# A Minibinder at the Surface of an ACB Domain

A phenylalanine in a loop, flanked by a methionine and an aspartate, is the landmark of this site on a eukaryotic ACB domain-containing protein. Neighboring helices complete the surface, which faces a helical minibinder of 90 residues.

Target sequence: MSAQSESFQKAVEDSKKLTSKPGPTELLELYALYKVGTGEDFSKATAPGMFDMKGKAKYNAWKKVAEEDKLTPEAAQAKYVELVEKLKGTYGYDANKVPETVGA

Starting binder sequence: SERAVARRIHRMAKKFTKRRDFVNWLKRVMREIGSREAMRRILDQVLRRIKEEFQEDFGDGAYPNRLRNFQAAVRLFRESKQEVLDSEGQ

All structures and outcomes here are computed from predicted complexes and their interfaces, and none is measured. Each round mutates the working design, meaning the best variant so far.

## Round 1

Lys14→Ser + Phe58→Leu is expected to reduce affinity. In the starting binder, Lys14 of helix 1 lies against target Asp52, and Phe58 of helix 3 grazes target Pro24. The variant cannot be placed reliably, so contacts do not show which smaller side chain is responsible.

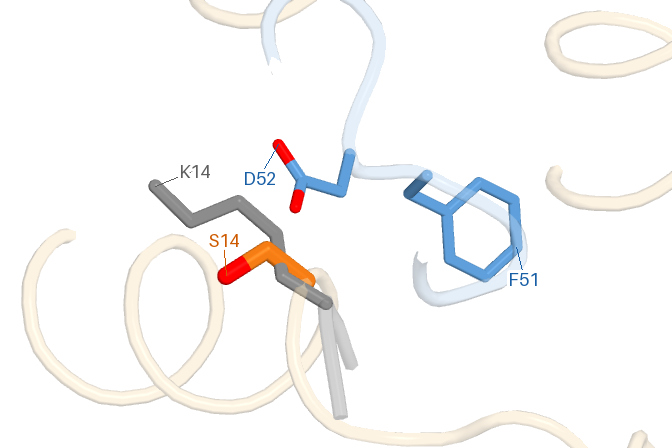
Lys14→Ser beside target Phe51 and Asp52, with the old side chain gray, the new one orange and target residues blue. Each close-up shows one of several predicted models, with close polar atoms joined by dashes; the text follows the consensus of the predictions, so the two can differ.

## Round 2

A large reduction in affinity is expected from Asp60→Glu + Gln71→Glu. Binder loop residue Asp60 only brushes target Thr25, and Gln71 in helix 4 has no consistent partner. The variant's placement is uncertain, and these sparse contacts do not explain the loss.

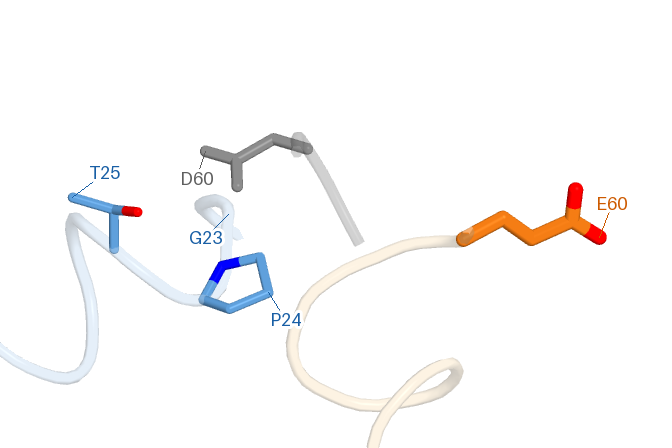
Asp60→Glu, overlaid on the earlier pose, near target Gly23, Pro24 and Thr25.

## Round 3

Arg66→Val is expected to reduce affinity sharply. The long arginine in binder helix 4 reaches target Leu28. Valine may be too short to replace that contact in this design, though no dependable pose confirms it.

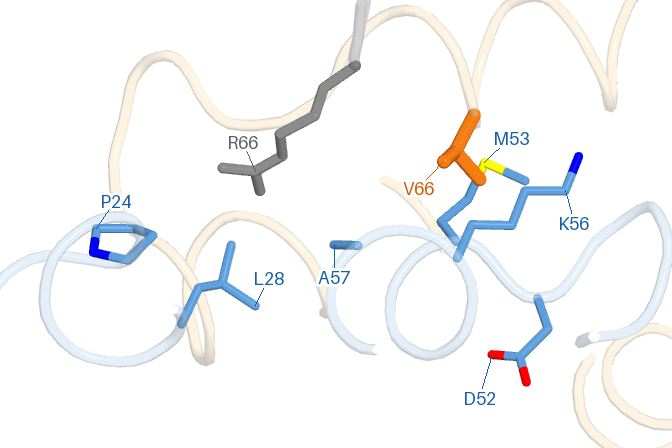
Arg66→Val, overlaid on the earlier pose, with target residues including Leu28, Met53 and Ala57.

## Round 4

With Lys14→Leu, predicted affinity falls steeply, and the binder's position becomes uncertain. Leucine removes a positive charge beside target Asp52, so a plausible reading is that this acidic neighbor suits a purely hydrophobic side chain poorly.

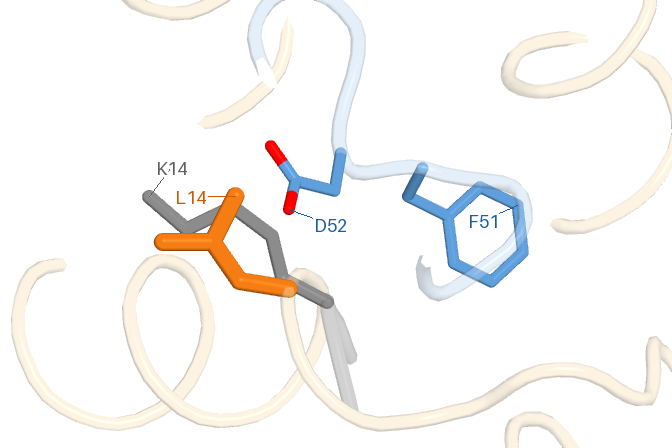
Lys14→Leu beside target Phe51 and Asp52.

## Round 5

Leu76→Trp + Phe77→Leu is expected to reduce affinity greatly. Both original helix 4 residues rest on target Phe51, and Leu76 also meets target Met50. The replacements remain hydrophobic, which suggests that shape matters, but the variant has no reliable pose. The starting sequence remains the working design.

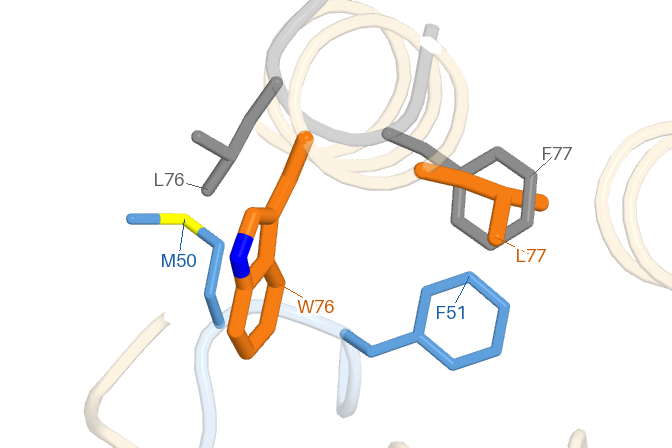
Leu76→Trp + Phe77→Leu with target Met50 and Phe51.

## Round 6

Tyr63→Pro + Asn69→Asp + Ser80→Ile is expected to enhance affinity greatly, and all three mutations enter the working design. In helix 4, Ile80 meets target Phe51 where serine had no steady contact, while Asp69 skims target Met53 as well as Asn60. In the binder loop, Pro63 gives up tyrosine's contact with target Thr25.

Elsewhere, binder Phe58 settles against target Met53, Lys54 and Ala57. Binder Glu53 leaves target Lys54 and no longer sits near the like charge of target Asp52. Added hydrophobic packing and less repulsion probably help, but no single mutation can take the credit.

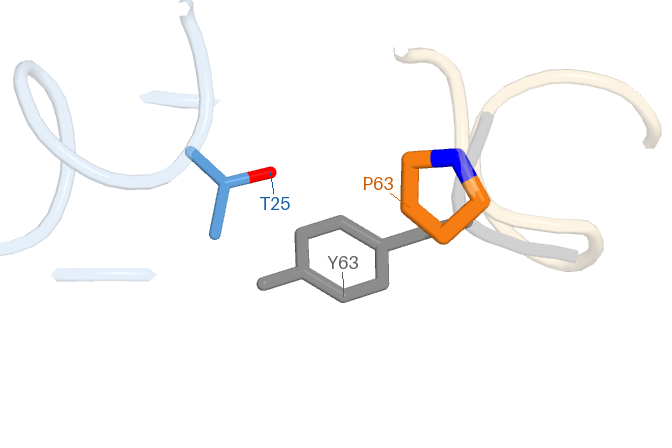
Tyr63→Pro near target Thr25.

## Round 7

Enhanced affinity is expected from Phe16→Tyr + Phe70→Leu, and both are carried forward. Binder loop residue 16 keeps its hydrogen bond to target Met50, which joins backbone to backbone. In helix 4, Leu70 only grazes target Met53, which phenylalanine pressed against. These contacts leave the gain unexplained.

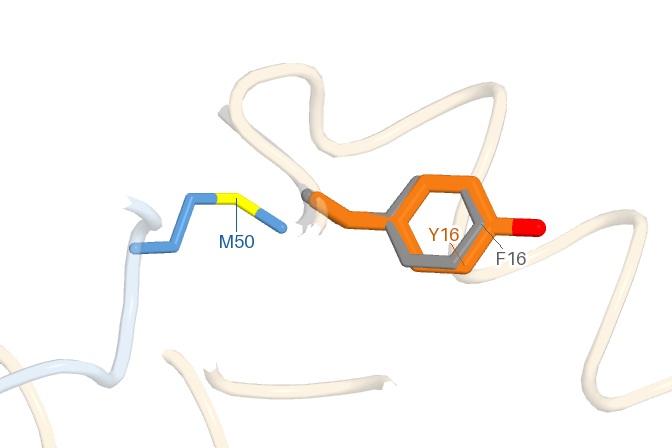
Phe16→Tyr beside target Met50.

## Round 8

Ala13→Val + Arg19→Tyr + Ile80→Met is expected to reduce affinity severely. Binder positions 13 and 80 still touch target Phe51, and position 19 in helix 2 stays at the fringe of target Met50. Binder Leu70 gains packing against target Met53, while Arg66 loses a hydrogen bond to target Thr25. Branched valine or flexible methionine may fit less well around the ring, but the effects cannot be separated.

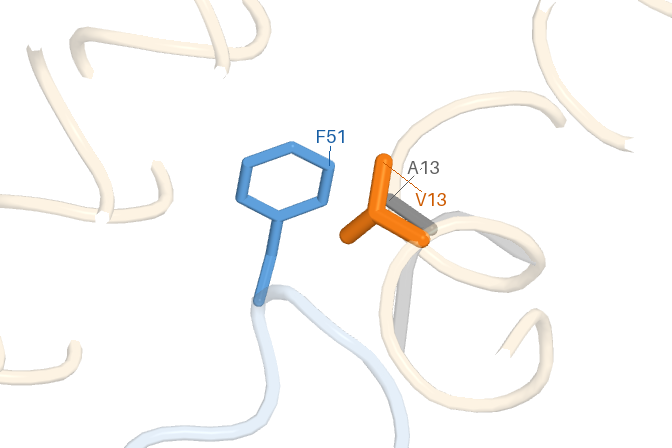
Ala13→Val beside target Phe51.

## Round 9

For Lys14→Arg + Phe58→Tyr, the prediction is reduced affinity. Arg14 preserves lysine's charge and its contacts with target Phe51 and Asp52. Tyr58 keeps target Pro24 but loses Met53, Lys54 and Ala57, and the hydrogen bond from binder Arg66 to target Thr25 disappears. The added hydroxyl may be hard to accommodate in this largely nonpolar patch.

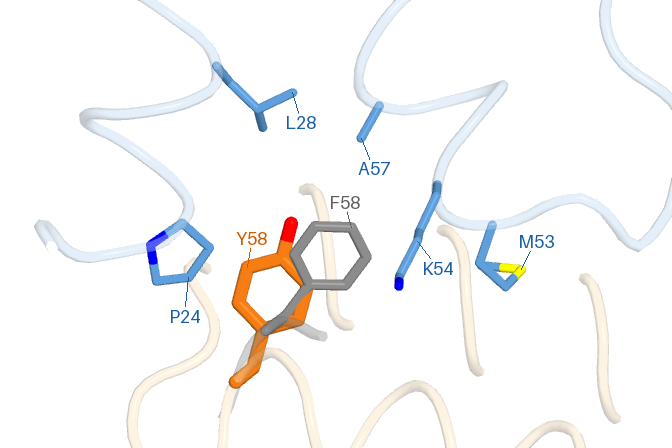
Phe58→Tyr among target Pro24, Leu28, Met53, Lys54 and Ala57.

## Round 10

Ile50→Val is expected to leave affinity about the same and is not adopted. One carbon shorter, this residue in binder helix 3 no longer holds steady contact with target Phe51. That particular contact appears dispensable.

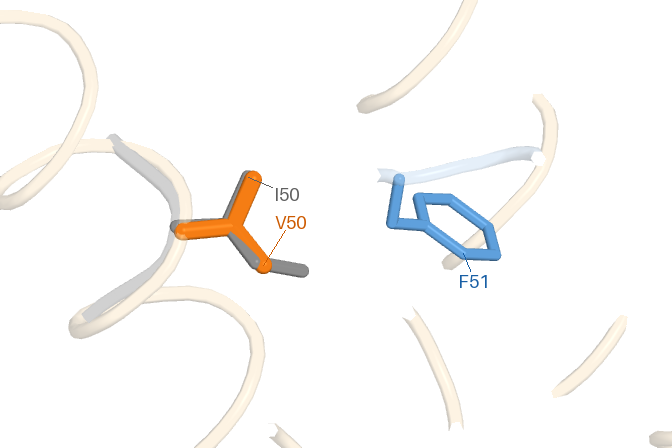
Ile50→Val near target Phe51.

## Round 11

Arg66→Val, made in the current working design, is expected to enhance affinity and is kept. Valine gives up the hydrogen bond to target Thr25 but still rests on target Ala57. Binder Pro63 now meets target Thr25 and Leu28, and binder Leu70 gains contact with target Met53 as Phe58 loses it.

The same mutation carries a heavy predicted cost in round 3. Perhaps a small residue at 66 helps only when its neighbors, now including Pro63, can close onto the target in its place.

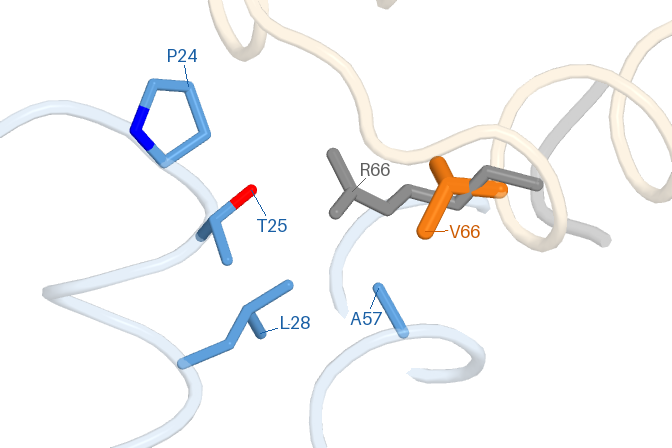
Arg66→Val with target Pro24, Thr25, Leu28 and Ala57.

## Round 12

Little change in affinity is expected from Arg19→Gly + Asp57→Asn, and neither is retained. Binder position 19 remains marginal to target Met50, and Asn57 in helix 3 leans on target Lys54 as aspartate does. Neither binder charge seems essential, although opposing effects could cancel.

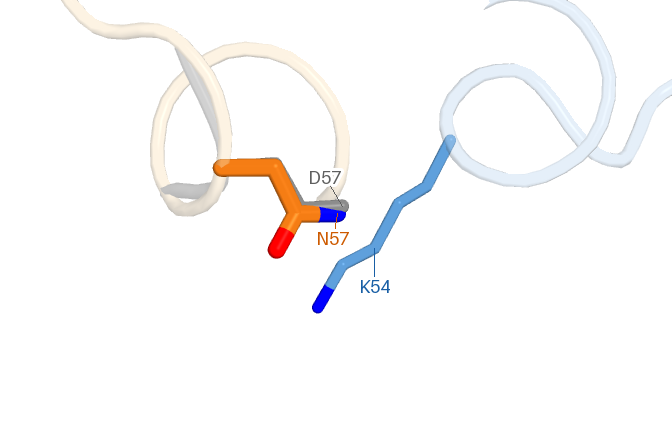
Asp57→Asn beside target Lys54.

## Round 13

Pro63→His + Val66→Leu is expected to reduce affinity. Leu66 still reaches target Ala57, but His63 lacks proline's contacts with target Thr25 and Leu28, and binder Lys14 slips off target Phe51. The result is consistent with two compact residues fitting this surface better as a pair.

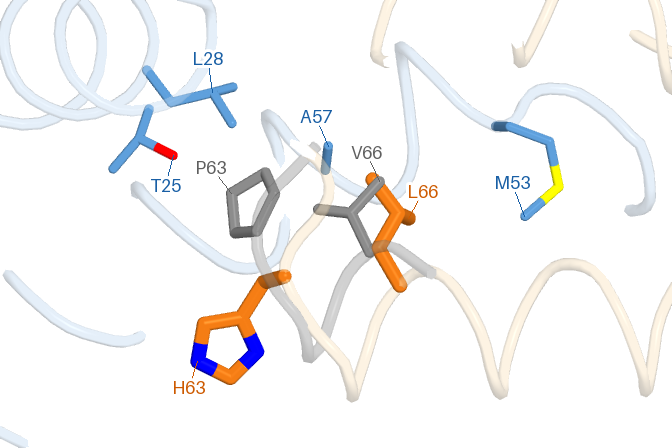
Pro63→His + Val66→Leu with target Thr25, Leu28, Met53 and Ala57.

## Round 14

Lys18→Arg + Phe58→Gly brings a large predicted reduction in affinity. Binder loop position 18 brushes target Met50 either way. Gly58, lacking a side chain, loses target Lys54 and Ala57 and scarcely reaches Pro24, making the missing ring the likelier cause. Binder Glu53 regains target Lys54, while Ala13 loses its backbone hydrogen bond to target Phe51.

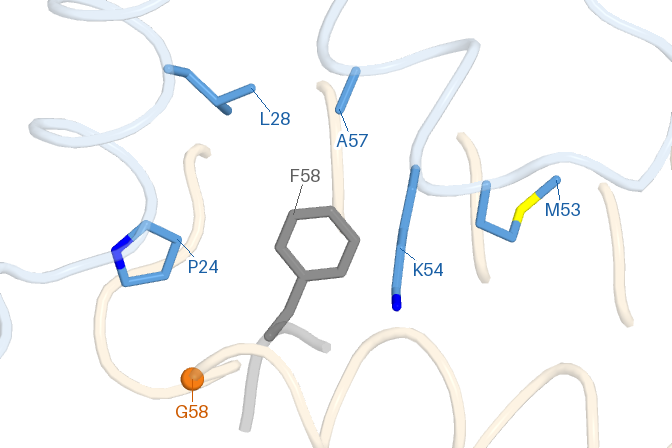
Phe58→Gly among target Pro24, Leu28, Met53, Lys54 and Ala57.

## Round 15

With Lys18→Gln + Leu76→Phe, expected affinity is essentially unchanged, and the working design stands. Gln18 stays peripheral, while Phe76 touches target Met50 in addition to Phe51. The larger hydrophobic side chain seems tolerated, but its extra contact brings no evident benefit.

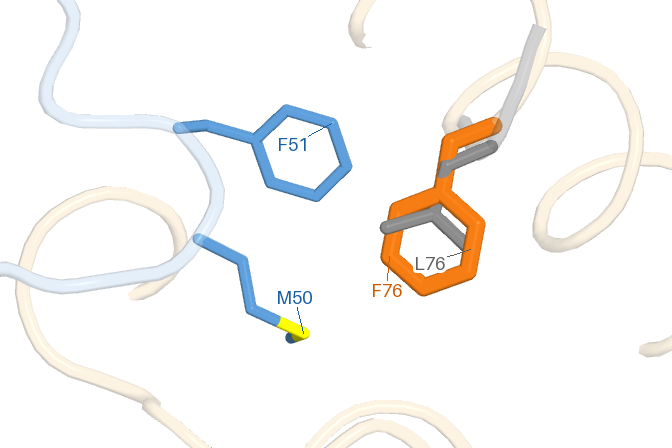
Leu76→Phe beside target Met50 and Phe51.

## Round 16

Lys14→Phe + Phe58→Val + Leu70→Val is expected to reduce affinity sharply. Phe14 stays against target Phe51 and Asp52 but lacks lysine's charge and its backbone hydrogen bond to target Gly49. The backbone bond from binder Ala13 to target Phe51 also goes. Val58 retains only a faint touch on target Pro24, whereas Val70 keeps target Met53. Losses at both 14 and 58 plausibly contribute.

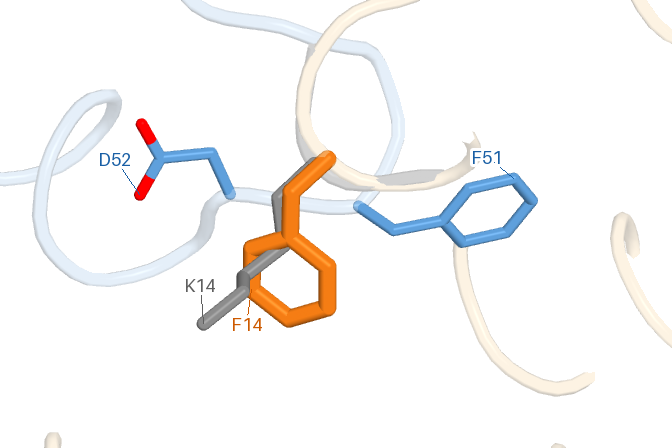
Lys14→Phe beside target Phe51 and Asp52.

## Round 17

Reduced affinity is expected for Lys14→Pro + Tyr16→Leu + Leu76→Phe. Pro14 and Leu16 preserve the backbone bonds to target Gly49 and Met50, but target Phe51 loses its packing with position 14 and its hydrogen bond with binder Ala13. New contacts from Phe76 to target Met50 and from Asp69 to target Lys56 apparently do not compensate. Proline may distort the end of helix 1, though its effect is not isolated.

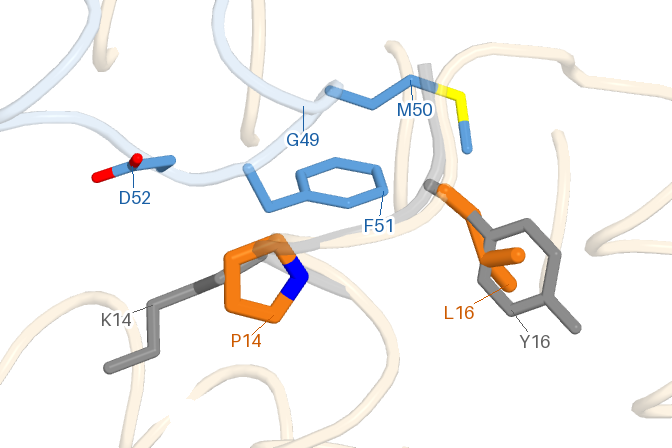
Lys14→Pro + Tyr16→Leu along target Gly49, Met50, Phe51 and Asp52.

## The resulting design

The best design overall comes from round 11, and its predicted affinity is far above that of the start. It carries Phe16→Tyr + Tyr63→Pro + Arg66→Val + Asn69→Asp + Phe70→Leu + Ser80→Ile.

Final sequence: SERAVARRIHRMAKKYTKRRDFVNWLKRVMREIGSREAMRRILDQVLRRIKEEFQEDFGDGAPPNVLRDLQAAVRLFREIKQEVLDSEGQ

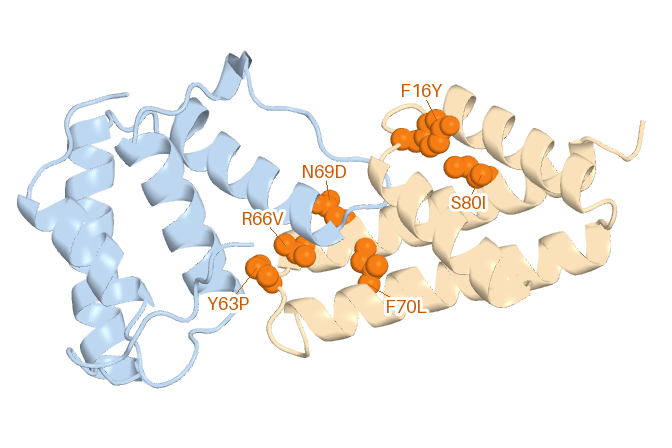
The whole final complex, with the target pale blue, the binder pale orange and side chains that differ from the start as orange spheres.

## What the target asks of a binder

The predictions favor a hydrophobic enclosure for target Phe51, built from binder Ala13, Phe22, Ala73, Leu76, Phe77 and Ile80. Backbone hydrogen bonds from binder positions 13, 14 and 16 hold the same target loop, and no variant replacing Lys14, beside target Asp52, fares as well as its parent.

On the target's helices, they favor phenylalanine at binder position 58, against target Pro24, Lys54 and Ala57, although every replacement there comes with other mutations. Compact Pro63 and Val66 together cover target Thr25, Leu28 and Ala57, while Leu70 meets target Met53 and Asp69 hydrogen-bonds to target Asn60.

Binder positions 18, 19, 50 and 57 appear more forgiving. The models argue against hydrophobic replacements at 14, a smaller or hydroxyl-bearing residue at 58, and reshaping several side chains around target Phe51 at once. They also caution against judging a mutation apart from its neighbors, since valine at 66 is favored only after other positions have changed.